Mutating a nanobody against a Pseudomonas DUF3757 protein

The target is a DUF3757 domain-containing protein from Pseudomonas: MQNRLATSLAVLTLALAGQAWAETPVLTATCPRAGDINQHPGSEGYTYDAKGPGGSQWTGENPETGIEYKVAFVSASYKASTQAVICDYEGDGDAGIRLTLKAVQDWKPSQDTDWKDGFCKSGETSRCGFSYSALITTQ

The starting design is a nanobody (VHH): DVQLQESGGGLVQAGGSLRLSCAASGSLSDFLKIGWWRQAPGKEREFVARISRAGSTYLADSVKGRFTISIDSAENTLALQMNRLKPEDTAVYYCFARTFRRYWGQGTQVTVSS

Modelled complex:
């Protein structure tokens, strides 16, 4: 490992070498697939969750019944004002699920995706991938 | 709270047309779906039509080919164009908007005389 490689040469250039070595982790995620969404009884209807990146959760509510929820992914959005990614799923009639991942820092659309101005319309979650630097969740 | 207000209901002869409107207190682009349900006397509320933020539409089988749902972004209103109305279309029509929950308007009466 290169723990001692640059620090012993030209301390003034260590700042520049440190800059050359510096990186910010780039994390990636997509909206959950519809089949990975869990439904739970809540106080005024149903709540929904799905496994998110880094042990986080996508969360949502539906005060209507969710029985026989056959939905498909249809779009993703990023709202910079709330730093949230929103995933929308549609079924027959007015059936639908909206999941949210909050506190998404430094959100950017992934390469080769269908994102346009913070909105991604696709039936494929892989077409709406995004990158971020961290999740800072507040209760 | 989201506030929804319907307008455009009334009495119309069978075969006629009506156009319902729904105004929302928030931006319509913030909703997952917006649309219409209706309730006839003595019956359960039933789905009529909706349009989603993604632009997809869905109409109940009983109204396909006769009703059209649309959004006027400039007016921030939802519209339901109802053509070739039948007496069985008589009902109170409710606007709804959906995010993670569903919001309802107070309803507008549509009466179709035979």
């Amino acid at each position: 490992m290169q723990n001692r490689l640059a620090t012993s040469l030209a301390v003034l250039t260590l700042a520049l070498a440190g800059q050359a070595w510096a990186e910010t982790p780039v994390l990636t995620a997509t909206c959950p697939r519809a089949g990975d969404i869990n439904q739970h009884p809540g106080s005024e209807g149903y709540t929904y969750d799905a496994k998110g990146p880094g042990g986080s959760q996508w969360t949502g509510e539906n005060p209507e019944t969710g029985i026989e929820y056959k939905v498909a992914f249809v779009s993703a959005s990023y709202k910079a004002s709330t730093q949230a990614v929103i995933c929308d799923y549609e079924g027959d009639g007015d059936a639908g699920i909206r999941l949210t991942l909050k506190a998404v820092q430094d959100w950017k659309p992934s390469q080769d995706t269908d994102w346009k101005d913070g909105f991604c319309k696709s039936g494929e979650t892989s077409r709406c991938g995004f990158s971020y630097s961290a999740l800072i969740t507040t209760q | 709270d989201v506030q929804l207000q319907e307008s455009g209901g009334g009495l119309v002869q069978a075969g006629g047309s009506l156009r319902l409107s729904c105004a929302a207190s928030g931006s319509l682009s913030d909703f997952l779906k917006i649309g219409w349900w209706r309730q006839a006397p003595g019956k359960e509320r039933e789905f009529v039509a909706r349009i989603s933020r993604a632009g997809s539409t869905y109409l109940a089988d009983s109204v396909k080919g006769r009703f059209t749902i649309s959004i006027d972004s400039a007016e921030n209103t939802l519209a339901l164009q109802m053509n070739r109305l039948k007496p069985e279309d008589t009902a109170v029509y409710y606007c709804f908007a959906r995010t993670f929950r569903r919001y309802w308007g107070q309803g507008t009466q549509v009466t179709v005389s035979s």

Residues are numbered sequentially along each chain, without an antibody numbering scheme. Every structure and binding effect here is a computed prediction, not a measurement.

The nanobody sits across several target strands and the loop carrying G93 and D94. Its CDR1 reaches the target's K79, D88 and R98, its CDR2 gathers around E90, and its CDR3 meets the stretch from E61 to E64. Its framework residues W37 and F47 rest against the target's D94. Each design is built on and compared with the reference, the best design so far.

Design 1. A54→Q with F100→H makes the nanobody less likely to bind, by the model. In the reference, its A54 touches the target's V74 and hydrogen-bonds through its backbone to K121, while its F100 lies against E61. Both replacements are more polar, but with no reliable pose the cause is unclear.

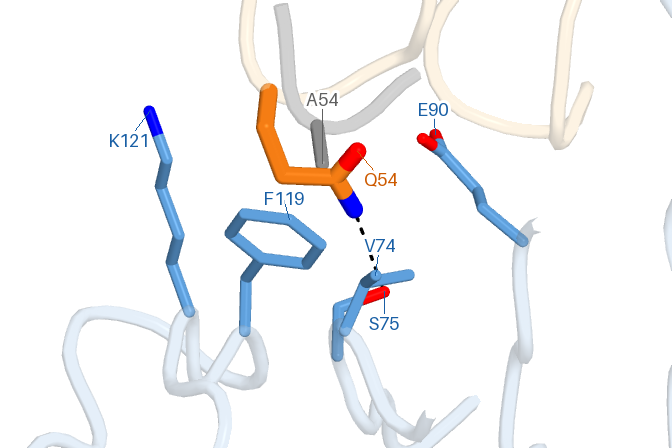
A54→Q near the target's V74, F119 and K121, with the old side chain gray, the new one orange and target residues blue. Only one of the repeated predictions is pictured each time, with dashes for its possible hydrogen bonds; the description keeps to bonds found in a majority of the models.

Design 2. R50→Y and R102→D together lower the predicted chance of binding. The binder's R50 forms a salt bridge with the target's E90, and its R102 does so with E64 and D94. The model cannot place the mutant confidently. Losing both positive charges and adding a negative one probably suits this acidic surface poorly.

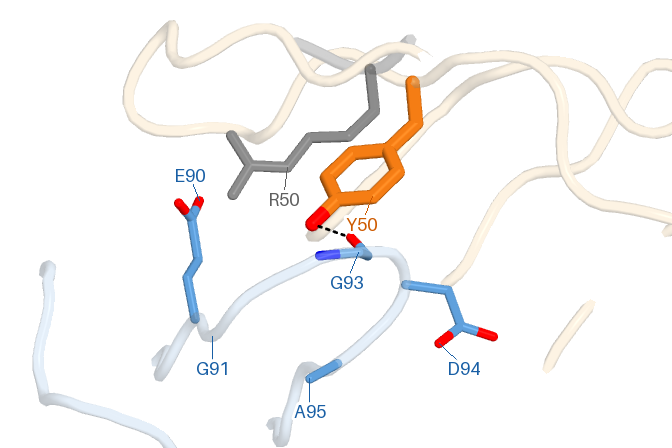
R50→Y beside the target's E90, G91, G93 and D94.

Design 3. With R53→K and S56→R, the model finds binding less likely. The binder's R53 hydrogen-bonds to the target's S77 and leans on F119, and its small S56 hydrogen-bonds to E90. Arginine might be too bulky at 56, but no dependable pose shows this, and either mutation could be responsible.

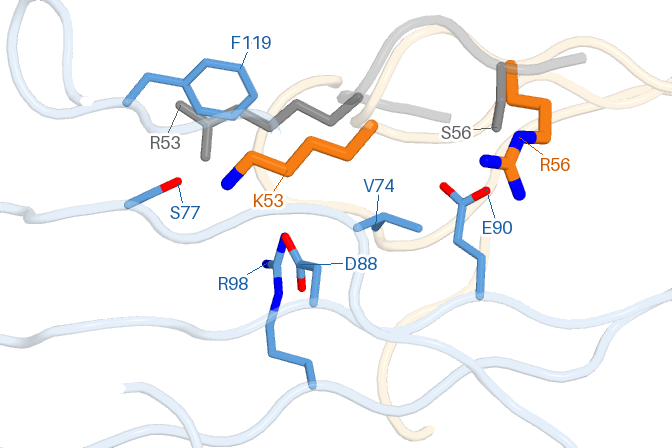
R53→K and S56→R with the target's S77, E90, R98 and F119.

Design 4. Y58→L alone leaves the nanobody less likely to bind in the model. The tyrosine lies on the target's D92 and G93, and the mutant's placement is uncertain. Glycine leaves the backbone exposed, and a flat ring plausibly covers it better than a branched leucine.

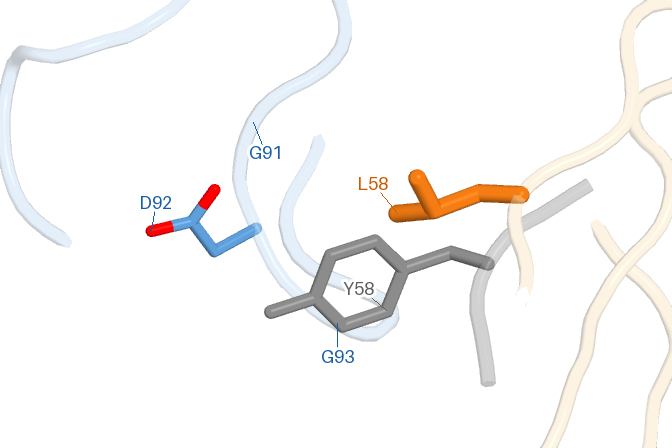
Y58→L next to the target's G91, D92 and G93.

Design 5. Binding is also predicted to be less likely after R53→Y. This removes a positive charge close to the target's R98, but also gives up the arginine's contacts with S77 and F119. No convincing pose emerges. Evidently removing the repulsion is not enough, and the rigid ring may fit badly.

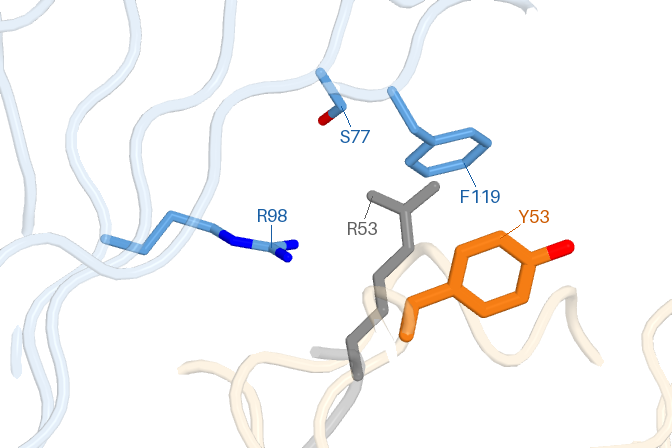
R53→Y among the target's S77, R98 and F119.

Design 6. F31→M leaves the modelled chance of binding about the same. Both side chains only graze the target's R98, so little changes at the interface. The starting design remains the reference.

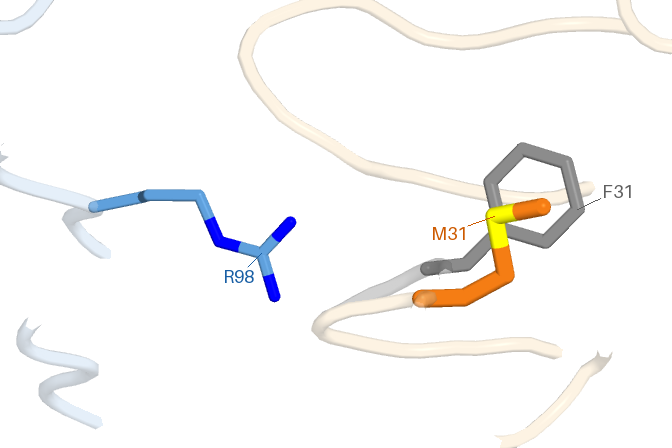
F31→M near the target's R98.

Design 7. K33→L makes the nanobody far more likely to bind, by the model. The lysine touches the target's E90 and D94 and hydrogen-bonds to the backbone of G93 and A95, whereas leucine only packs against D94. CDR3 contacts also shift a little. The shorter contact list does not explain the gain, but the lysine forms no salt bridge, so burying its charge may cost more than its hydrogen bonds repay. This becomes the reference.

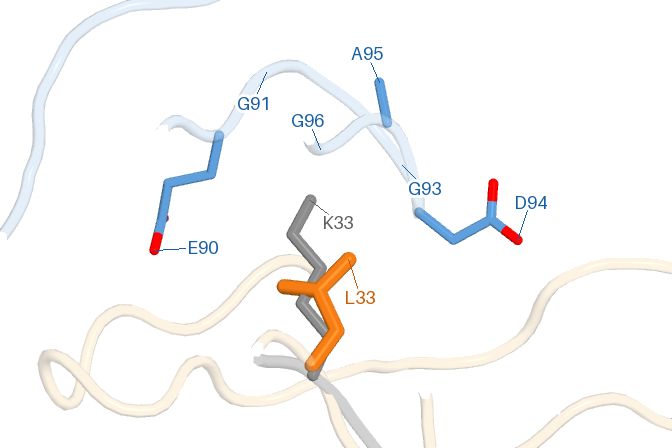
K33→L beside the target's E90, G93, D94 and A95.

Design 8. L32→K plus S56→Y is far less likely to bind, according to the model. The binder's K32 gains a hydrogen bond to the backbone of the target's G96, but loses leucine's contact with D88 and brings a positive residue against the target's R98. Its Y56 trades the hydrogen bond to E90 for packing on V74, E90 and K121, and its A54 comes off V74. Repulsion, crowding or both could be at work.

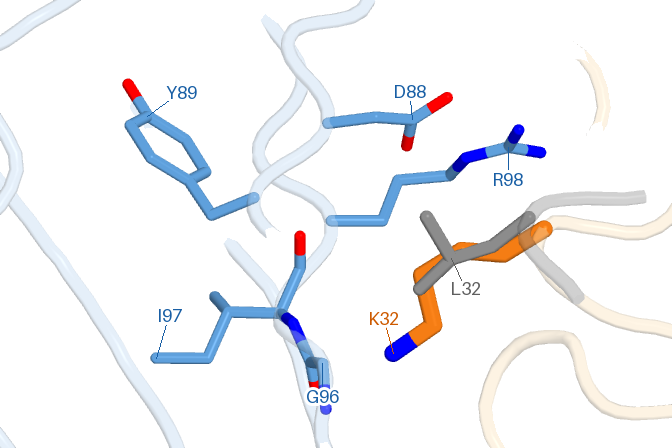
L32→K with the target's D88, G96, I97 and R98.

Design 9. Combining L32→Y with R53→E makes predicted binding far less likely. The binder's Y32 keeps leucine's packing and adds hydrogen bonds to the target backbone at G96 and I97. Its E53 forms salt bridges with the target's K79 and R98, but sits near the negative D88. Meanwhile the binder's D30 loses its hydrogen bond to the target's R98, and its A54 leaves V74. The new bonds may come at the expense of the surrounding fit.

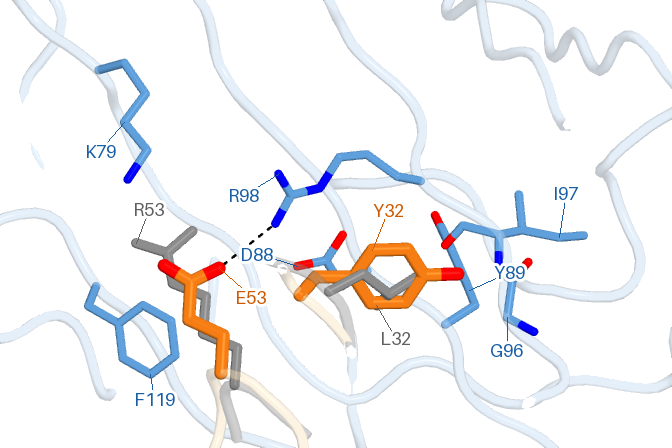
L32→Y and R53→E with the target's K79, D88, G96, I97 and R98.

Design 10. The model rates S56→N with R98→Y as more likely to bind. The binder's N56 preserves the hydrogen bond to the target's E90. Its R98 bonded to the target backbone at D94 and G96; Y98 instead bonds to the backbone of the target's E61 and R98 and packs against E61, N62 and G96. The binder's F100 moves from E61 and P63 onto the target's I86 and R98. CDR3 may be better seated, though neither mutation is tested alone. Both enter the reference.

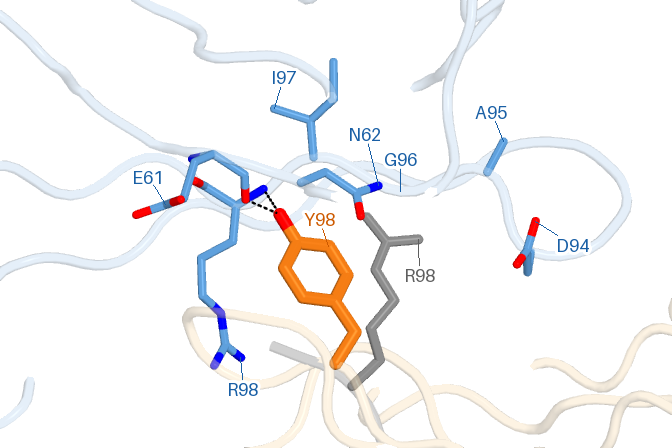
The binder's R98→Y with the target's E61, N62, G96 and R98.

Design 11. L28→I and R53→I raise the predicted likelihood of binding. The binder's residue 28 makes no lasting target contact before or after. Its I53 gives up the hydrogen bond to S77, stays against F119, adds contact with D88 and puts no charge near the target's R98. A compact, nonpolar residue may suit this spot between opposite charges, although a contribution from I28 cannot be excluded. Both are carried forward.

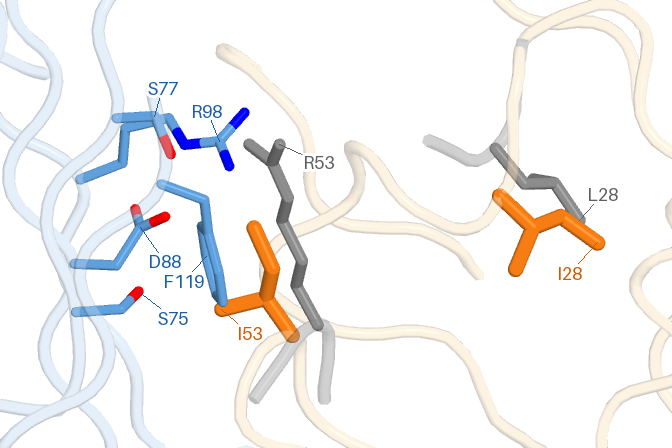
R53→I and L28→I, with the target's S77, D88, R98 and F119.

Design 12. After R102→Q, the nanobody is about as likely to bind as the reference, by the model. Glutamine keeps the hydrogen bond to the target's N62 and adds one to T65, but loses arginine's packing on P63 and its bonds to D94, including the salt bridge. The binder's R101 picks up P63, perhaps compensating. The reference keeps R102.

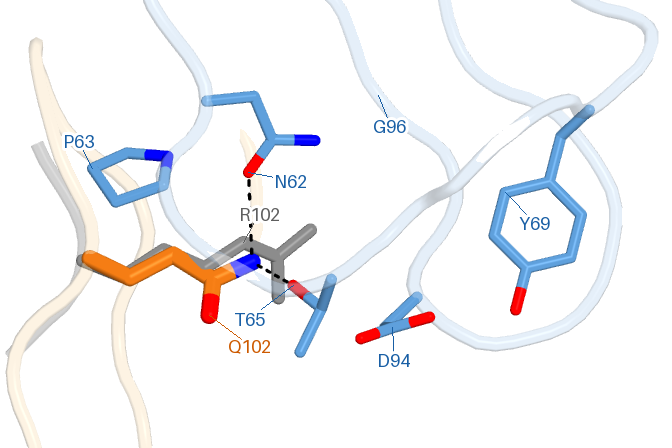
R102→Q near the target's N62, P63, T65 and D94.

Design 13. R50→H paired with Y58→K is predicted to be less likely to bind. The binder's H50 merely touches D94, giving up the salt bridge to the target's E90 and hydrogen bonds to the backbone of G91 and G93. Its K58 contacts G93 but no longer D92. The binder's L33, W37 and F47 also lose contacts with this loop, suggesting a generally looser hold.

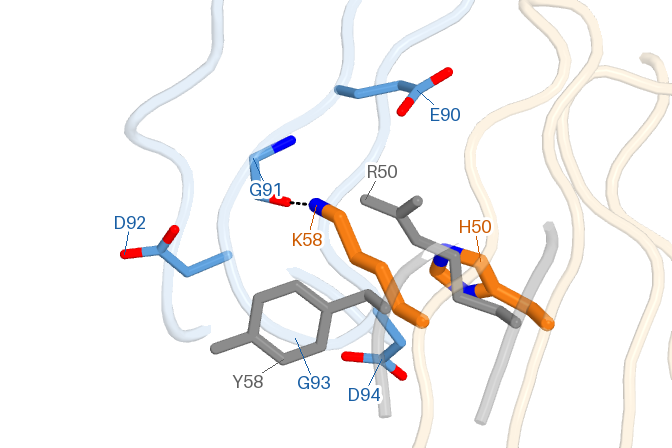
R50→H and Y58→K along the target's E90 to D94.

Design 14. I53→N with A54→W makes binding less likely in the model. The binder's N53 leaves the target's F119 and hardly reaches D88. Its W54 lies on S75, F119 and K121, but lacks alanine's contact with V74 and backbone hydrogen bond to K121. Lost nonpolar packing at 53 or excess bulk at 54 could account for this.

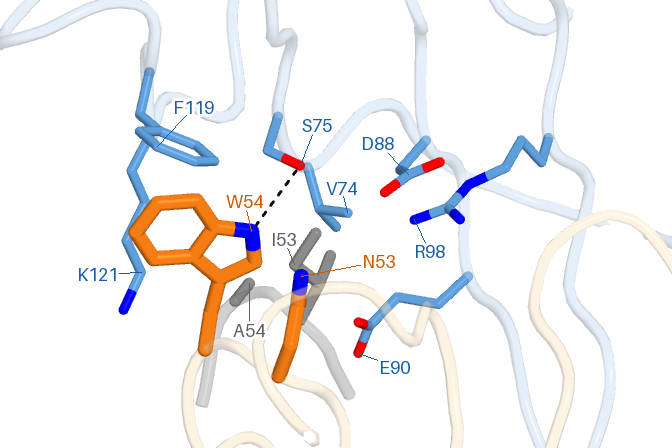
I53→N and A54→W with the target's V74, D88, F119 and K121.

Design 15. R102→T brings no real change in the predicted chance of binding. Like glutamine, threonine holds the hydrogen bond to the target's N62 and gives up D94, while the binder's R101 takes over P63. The salt bridge appears dispensable in this setting, and the reference stands.

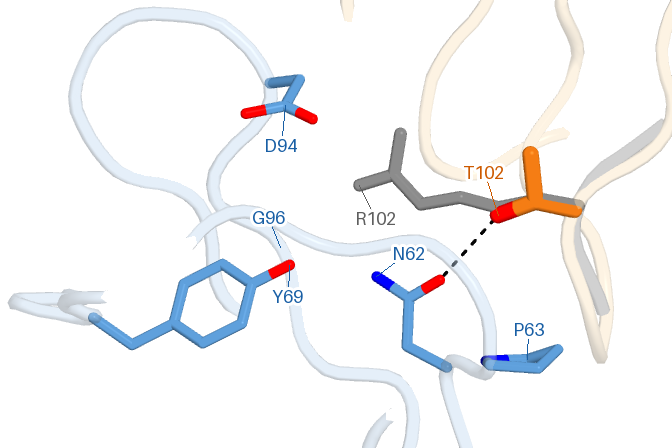
R102→T near the target's N62, P63 and D94.

The best overall is design 11, which carries L28→I, K33→L, R53→I, S56→N and R98→Y. It has a confidently modelled interface and is predicted to be far more likely to bind than the start: DVQLQESGGGLVQAGGSLRLSCAASGSISDFLLIGWWRQAPGKEREFVARISIAGNTYLADSVKGRFTISIDSAENTLALQMNRLKPEDTAVYYCFAYTFRRYWGQGTQVTVSS

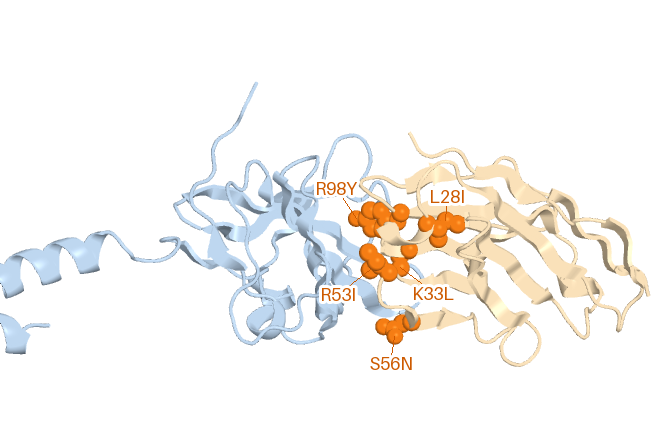
The final complex, with the target pale blue, the binder pale orange and side chains that differ from the start as orange spheres.

The predictions favor a binder that wraps the target's E90 to D94 stretch. Leucine at binder position 33, in place of lysine, is the clearest gain, and an aromatic ring at 58 is preferred to leucine. The best design meets the target's E90 with arginine at 50 and small hydrogen-bonding residues at 52 and 56, and rests W37, F47 and F96 on D94.

On the neighboring strands, the model favors compact nonpolar side chains at 32, 53 and 54, with tyrosine at 98 and phenylalanine at 100, though this evidence comes from paired mutations. Position 31 tolerates methionine, and 102 accepts neutral polar residues that reach the target's N62. Tyrosine at 53 is disfavored. So, less certainly, are bulk at 54 or 56, loss of R50, and charges at 32 or 53 beside the target's D88 and R98. Extra hydrogen bonds and salt bridges do not by themselves improve predicted binding.